Reshaping a minibinder for a FliG domain protein

The starting design is a 79-residue minibinder with three helices, set against a flagellar motor switch protein FliG C-terminal domain-containing protein from Rhodospirillales.

Target sequence, possibly one domain of the protein: MKISVGRTEKGAISIAFGETKVELNMAETKTLLLELTKVLLPGAAAAKKPADRASVLVKKFRTANDVGIQKLLRVADHDDLVALLKFGENDTQLTGKIYGNMSEKSRKIFVEDLSYRFKDNISDDDLGAAVTRLAVTTRQLEDDGSLVYAES

Starting design: DKLTILEILLIILELLREFRDRSSFSDRFFDLRERQVRKAIRKLRSGEFSSRIEEEAREIIEEAIYFIIDFIKEILRNQ

The predicted pose of the binder on its target:
């Protein structure tokens, strides 16, 4: 059976299964993707909490090469990095790796932003969005060989 | 018949392209995510299958799903 995905004239998502077409709005598309994930990746079927996804990145960054971290600091969005640093603020291996690859001036800016932007805690939505964008950037740097992790 | 990892990646690629066309914001992250999905497809088609290539593809699928979900959340929040 041929399966294809496209846009309708109105811009909705259209999925064709042979001659049968289904139009989905954004919420329905999200639901479809989650249901497919449950079947194909059973261990991932439950939505992972943003903290669990962030912990994966933190563990990687602890062992990253310094040049790779310096590139990450240049290309990643500042606010996403602040969010991850807030999440991992008590992880001295993470903070040491990240801050050790900054100038003193840059470090002071990040510390100030941590105090003002996330005075209590980071919300799950903000952490999740930051991790999602960081994952895109991180994979790009891994793919071009700039960011490399130590063997554990 | 279950969908293969390759068939799932092809669906995700089309959804990324469709969502990008509806966005007025920076396409930088869509461009990068599309490239990463296309790279996974290319590896699977090359016939050099390994458990590592398959696991990497599963990781990219999970990442792309969260990417699409967060994009949808952003659009709904800004409505």
């Amino acid at each position: 059976m041929k399966i294809s995905v496209g846009r309708t004239e109105k811009g909705a998502i259209s999925i064709a299964f042979g001659e049968t077409k289904v139009e989905l709005n954004m919420a329905e598309t999200k639901t479809l993707l989650l249901e497919l994930t449950k079947v194909l990746l059973p261990g991932a079927a439950a939505a992972k909490k943003p903290a669990d996804r962030a912990s994966v990145l933190v563990k990687k960054f602890r062992t990253a090469n310094d040049v790779g971290i310096q590139k990450l600091l240049r290309v990643a969005d500042h606010d996403d990095l602040v969010a991850l640093l807030k999440f991992g603020e008590n992880d001295t291996q993470l903070t040491g790796k990240i801050y050790g690859n900054m100038s003193e001036k840059s470090r002071k800016i990040f510390v100030e932003d941590l105090s003002y932007r996330f005075k209590d805690n980071i919300s799950d939505d903000d952490l999740g969005a930051a991790v999602t964008r960081l994952a895109v950037t991180t994979r790009q740097l891994e793919d071009d060989g700039s960011l490399v992790y130590a063997e554990s | 018949d279950k969908l293969t990892i390759l068939e799932i990646l092809l669906i995700i690629l089309e959804l990324l392209r469709e969502f990008r066309d509806r966005s007025s914001f920076s396409d930088r992250f869509f461009d990068l995510r599309e490239r990463q999905v296309r790279k996974a497809i290319r590896k699977l088609r090359s016939g050099e299958f390994s458990s590592r290539i398959e696991e990497e593809a599963r990781e990219i699928i999970e990442e792309a799903i969260y990417f699409i979900i967060d994009f949808i959340k952003e659009i709904l929040r800004n409505q």

The binder's first helix lies along the target's strands, where binder Glu18 and Asp21 pair with target Arg7. Its second and third helices meet the target helix bearing Thr132, Val136 and Arg139, and the third also covers target Leu33, Leu34 and Leu41. All structures and outcomes here are computed predictions, not measurements. Each step makes one or more swaps in the template, the best binder so far.

1. What happens when F67R puts a charge in the third helix? The design is less likely to bind, by the model. Binder Phe67 rests against target Thr132 and Val136, whereas the arginine variant cannot be placed reliably. This uncharged patch probably suits a ring better than a charged group that needs water or a partner.

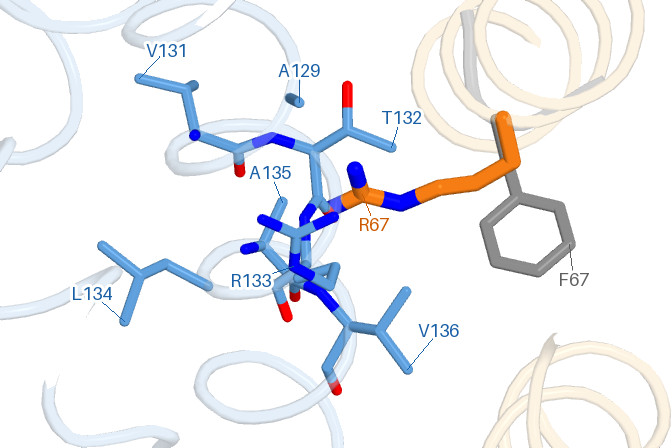
F67R overlaid on the earlier pose near target Thr132 and Val136, with the old side chain gray, the new one orange and target residues blue. Each close-up shows one of several predicted models, with close polar atoms joined by dashes; the text goes by what most predictions agree on, which may be fewer bonds.

2. Does I11L, which only moves a methyl branch, matter? It is expected to help, and the variant becomes the template. In the first helix, Ile11 has no lasting contact, but Leu11 reaches target Ile3 and Ile15. Branching farther from the backbone seems to fit these nonpolar strand residues better.

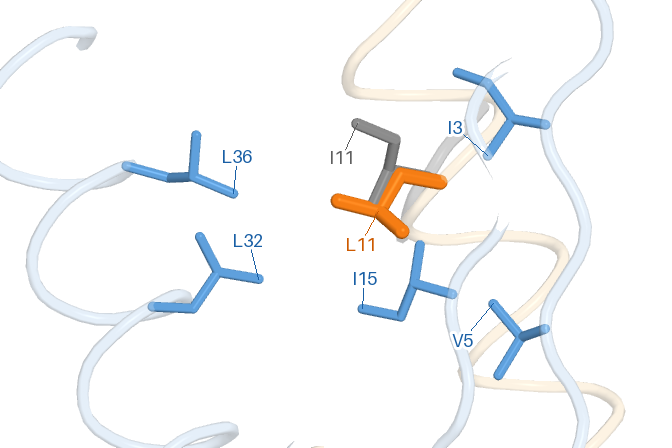
I11L beside target Ile3, Val5 and Ile15.

3. What comes of F25W/F29Y/V37I/I60V? By the model, this design is far more likely to bind, and all four swaps carry forward. Binder Trp25, in a loop, lies against target Ala129, Thr132 and Arg133, where Phe25 had no steady hold. Binder Tyr29 keeps the ring's contacts with target Arg133 and Val136 and adds a hydrogen bond to Asp77. Binder position 37 still lacks a partner, and position 60 still touches target Arg139. The larger ring and new hydroxyl are plausible causes, but neither is tested alone.

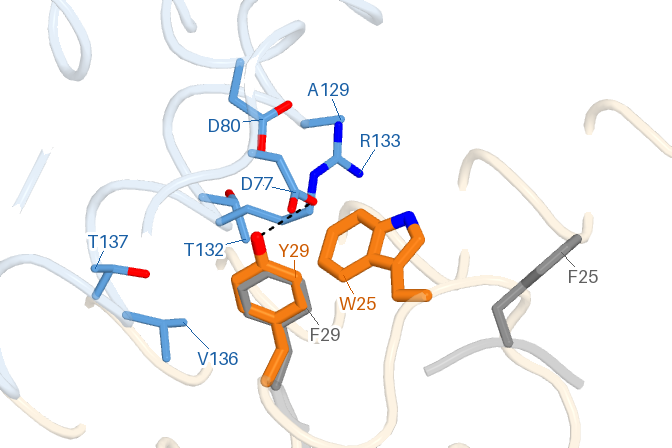
F29Y and F25W among target Asp77, Ala129, Thr132, Arg133 and Val136.

4. How does E18D, a shorter acid in the first helix, fare? It is expected to hurt. Binder Glu18 lies along target Val5 and Gly6 and holds Arg7 through a salt bridge and a backbone hydrogen bond. Asp18 merely touches that arginine, suggesting that the charge needs glutamate's reach.

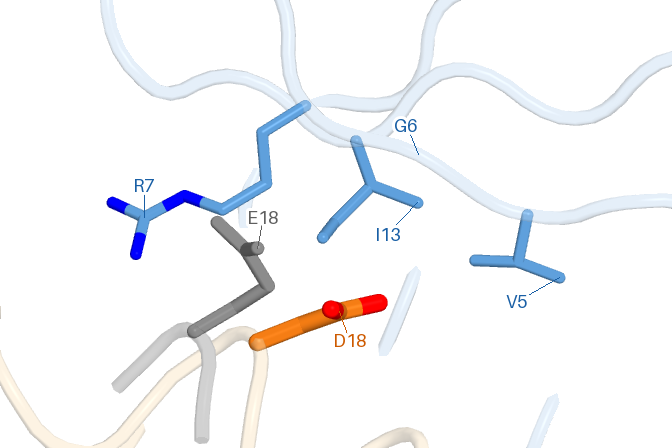
E18D beside target Val5, Gly6 and Arg7.

5. Suppose V60E places an acid beside target Arg139? Binding becomes far less likely, by the model. Binder Val60, in the third helix, sits against that arginine, while the glutamate variant has no dependable pose. With binder Glu59 and Glu63 already nearby, this spot may need compact nonpolar packing more than another charge.

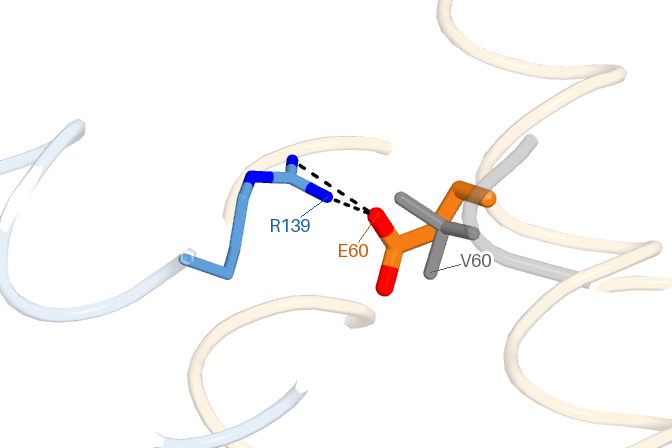
V60E next to target Arg139.

6. What about F67I, which keeps that position nonpolar? The swap is expected to hurt badly. The ring that covered target Thr132 and Val136 is gone, and the binder's placement becomes uncertain. Greasiness alone is apparently insufficient, and phenylalanine's flat shape may matter.

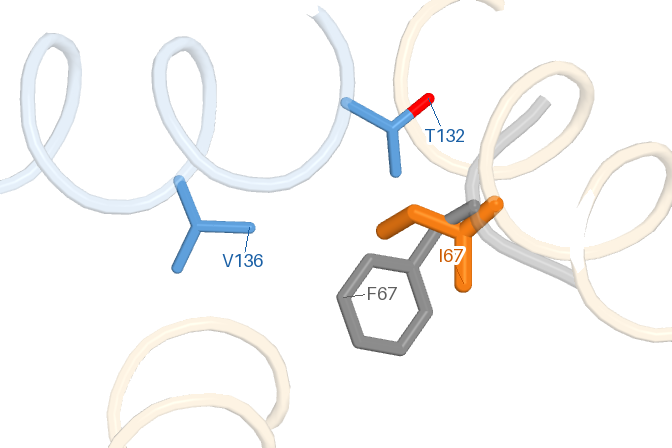
F67I overlaid on the earlier pose, by target Thr132 and Val136.

7. And if Q36E turns an amide in the second helix into an acid? The model makes this variant much less likely to bind and finds no trustworthy pose. Binder Gln36 leans on target Arg139 and hydrogen-bonds to the backbone of Val136. Glutamate cannot donate such a bond, which may explain the loss.

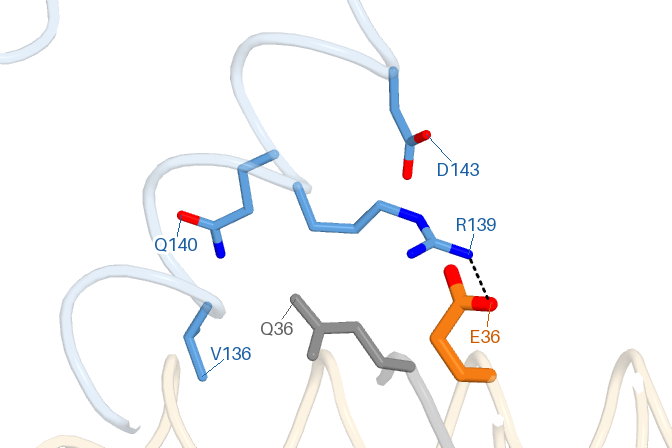
Q36E among target Val136, Arg139, Gln140 and Asp143.

8. What does E63L do in the third helix? It is expected to hurt a great deal. Binder Glu63 both touches target Arg139 and forms a salt bridge with it, while Leu63 only grazes it. Charge pairing appears important here, though some first-helix contacts also disappear.

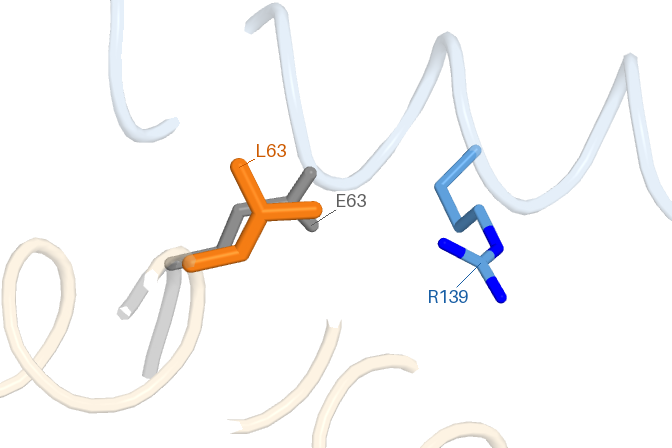
E63L next to target Arg139.

9. Where does reversing a charge with E18R lead? To a design less likely to bind, by the model. Binder Arg18 gives up glutamate's hold on target Arg7 and, in a shifted pose, hydrogen-bonds to the backbone of target Ile3. Repulsion between the arginines is a reasonable explanation.

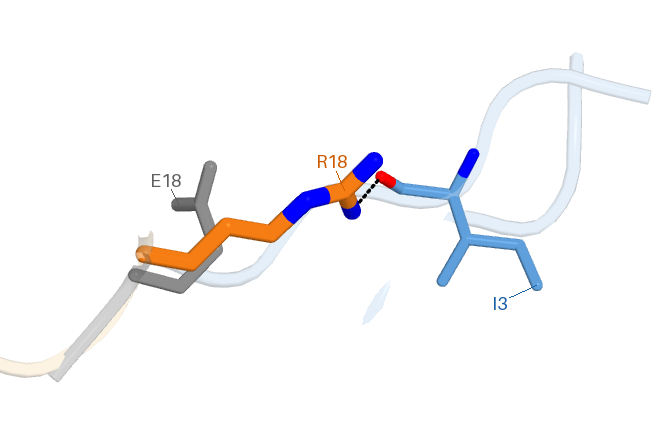
E18R near target Ile3, with the old binder overlaid on the new pose.

10. How does E7L/W25K/Y29F/D70A turn out? The combination is expected to hurt greatly. The pose moves, and binder Leu7 trades glutamate's hydrogen bond to target Met1 for contacts with Phe17 and Leu36. Binder Lys25 loses tryptophan's packing, and Phe29 loses the bond to target Asp77. Binder Ala70 touches target Thr132 but lacks aspartate's polar links to it and to Arg53. No single swap can be blamed.

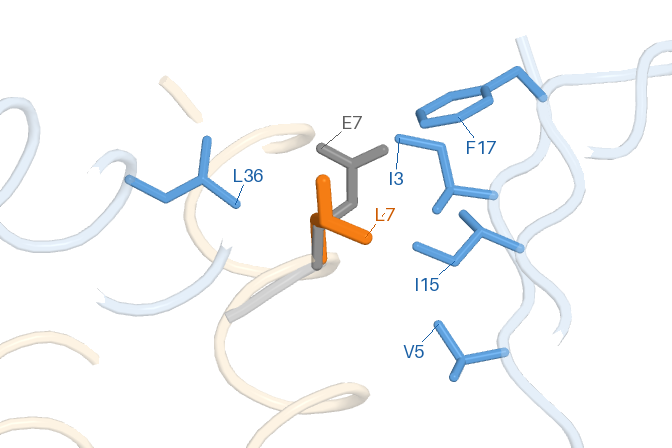
E7L near target Ile3, Phe17 and Leu36, with the old binder overlaid on the new pose.

11. Does a bigger side chain in the first helix, L15F, change things? The design is about as likely to bind, by the model, so the template stays. Binder Leu15 touches target Val5, while Phe15 finds no steady partner. Gains elsewhere, including a salt bridge from binder Lys73 to target Asp125, may offset lost strand contacts.

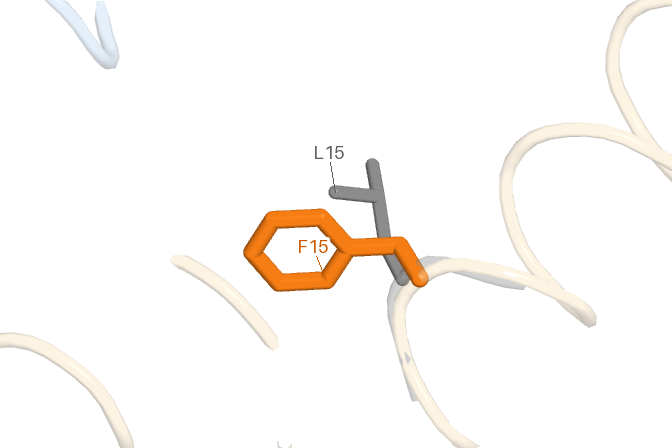
L15F with the old binder overlaid on the new pose and no target residue near enough to draw.

12. What follows when D70S removes a charge from the third helix? The swap is expected to help, and it joins the template. Binder Asp70 has a salt bridge to target Arg53 and a hydrogen bond to Thr132, whereas Ser70 only brushes target Ala129 and Thr132. These contacts do not explain the gain. Perhaps stripping water from the acid costs more than its bonds repay.

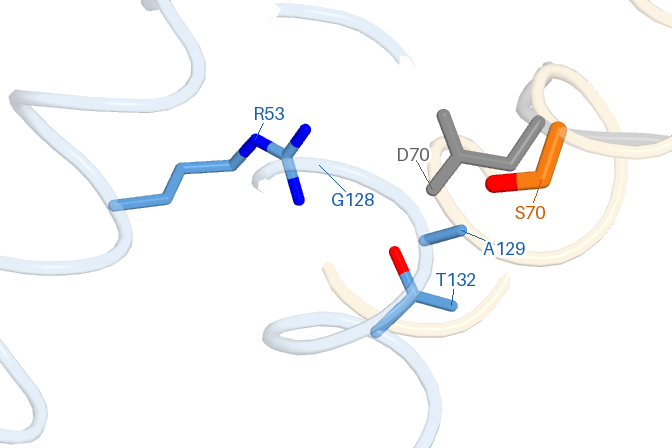
D70S among target Arg53, Ala129 and Thr132.

13. What should we expect from K39Y/R58Q/E63T/F67W? A design far less likely to bind, by the model, with no reliable placement. In the template, binder Lys39 and Glu63 pair with target Asp143 and Arg139, binder Arg58 bonds to the backbone of target Leu40, and binder Phe67 covers target Thr132 and Val136. Lost charge pairs or a bulkier ring could matter, but their effects cannot be separated.

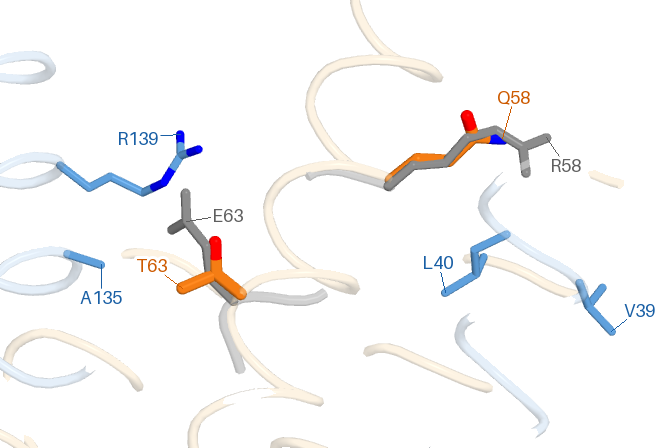
R58Q and E63T overlaid on the earlier pose, near target Leu40 and Arg139.

14. Does E18D behave differently now that the template carries Ser70? It is again expected to hurt. This time binder Asp18 keeps the salt bridge to target Arg7, yet loses the backbone hydrogen bond and the contacts with target Val5 and Gly6. That strengthens the case that length matters alongside charge.

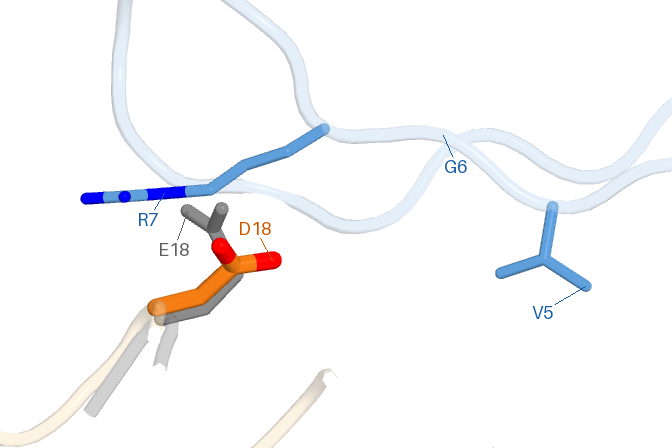
E18D against target Val5, Gly6 and Arg7.

15. What if R22K exchanges one positive residue for another in the first helix? By the model, binding is less likely. Both side chains touch target Arg7, but only binder Arg22 hydrogen-bonds to the backbone of target Gly11. Arginine's reach and extra donors may justify its place beside a like charge.

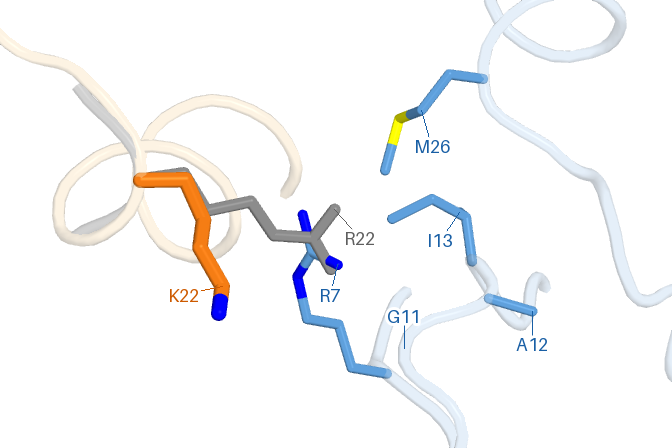
R22K near target Arg7, Gly11 and Met26.

16. And a smaller side chain, L15V? This swap is expected to hurt. Binder Val15 loses leucine's contact with target Val5, but so did phenylalanine without a penalty. The difference may lie elsewhere, since here binder Glu18 also loses its salt bridge to target Arg7.

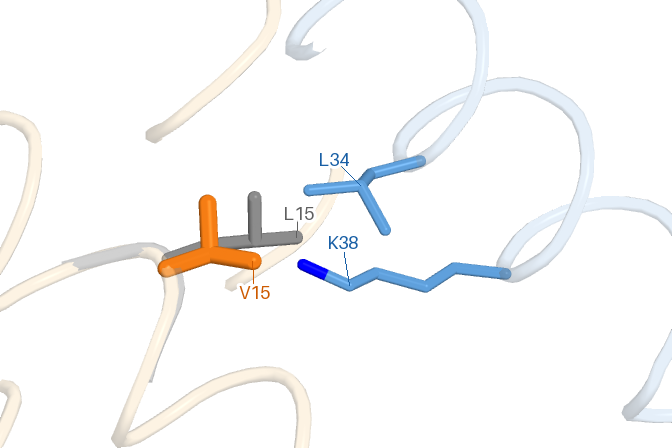
L15V near target Leu34 and Lys38, with the old binder overlaid on the new pose.

17. How much does E62D, shortening an acid in the third helix, matter? The variant is far less likely to bind, by the model. Binder Glu62 lies against target Leu41 and Lys48 and pairs with the lysine's charge. Asp62 only skims target Leu41 and Ala44 to Ala46, presumably too short to keep the bridge.

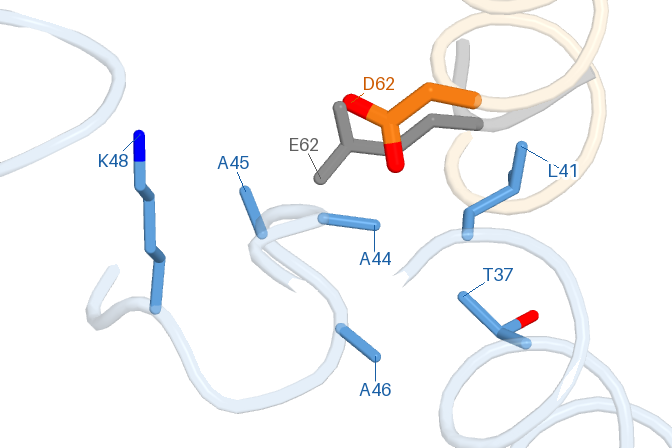
E62D among target Leu41, Ala44 to Ala46 and Lys48.

The best design is the template from step 12, carrying I11L/F25W/F29Y/V37I/I60V/D70S. By the model, it is far more likely to bind than the start, and its interface is predicted with confidence.

Final design: DKLTILEILLLILELLREFRDRSSWSDRYFDLRERQIRKAIRKLRSGEFSSRIEEEAREVIEEAIYFIISFIKEILRNQ

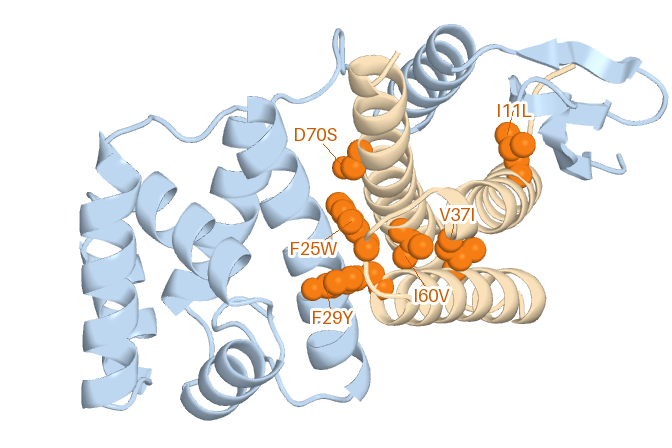
The final complex, with the target pale blue, the binder pale orange and side chains that differ from the start as orange spheres.

So what does this target want? Along its strands, the predictions favor a binder with leucine at 11, leucine or phenylalanine over valine at 15, a full-length glutamate at 18 and arginine at 22. Around target Thr132 and Val136, they favor binder Phe67 and the hydrogen-bond donor Gln36, with Trp25 and Tyr29 supported only as part of a group. Target Arg139 is best met by a compact nonpolar residue at binder position 60 and glutamate at 63, and target Lys48 by glutamate at 62. At binder position 70, small neutral serine is preferred to aspartate. The predictions argue against shortening Glu18 or Glu62, replacing the ring at 67 with arginine or isoleucine, and adding acids at 36 or 60 simply because a target arginine is near.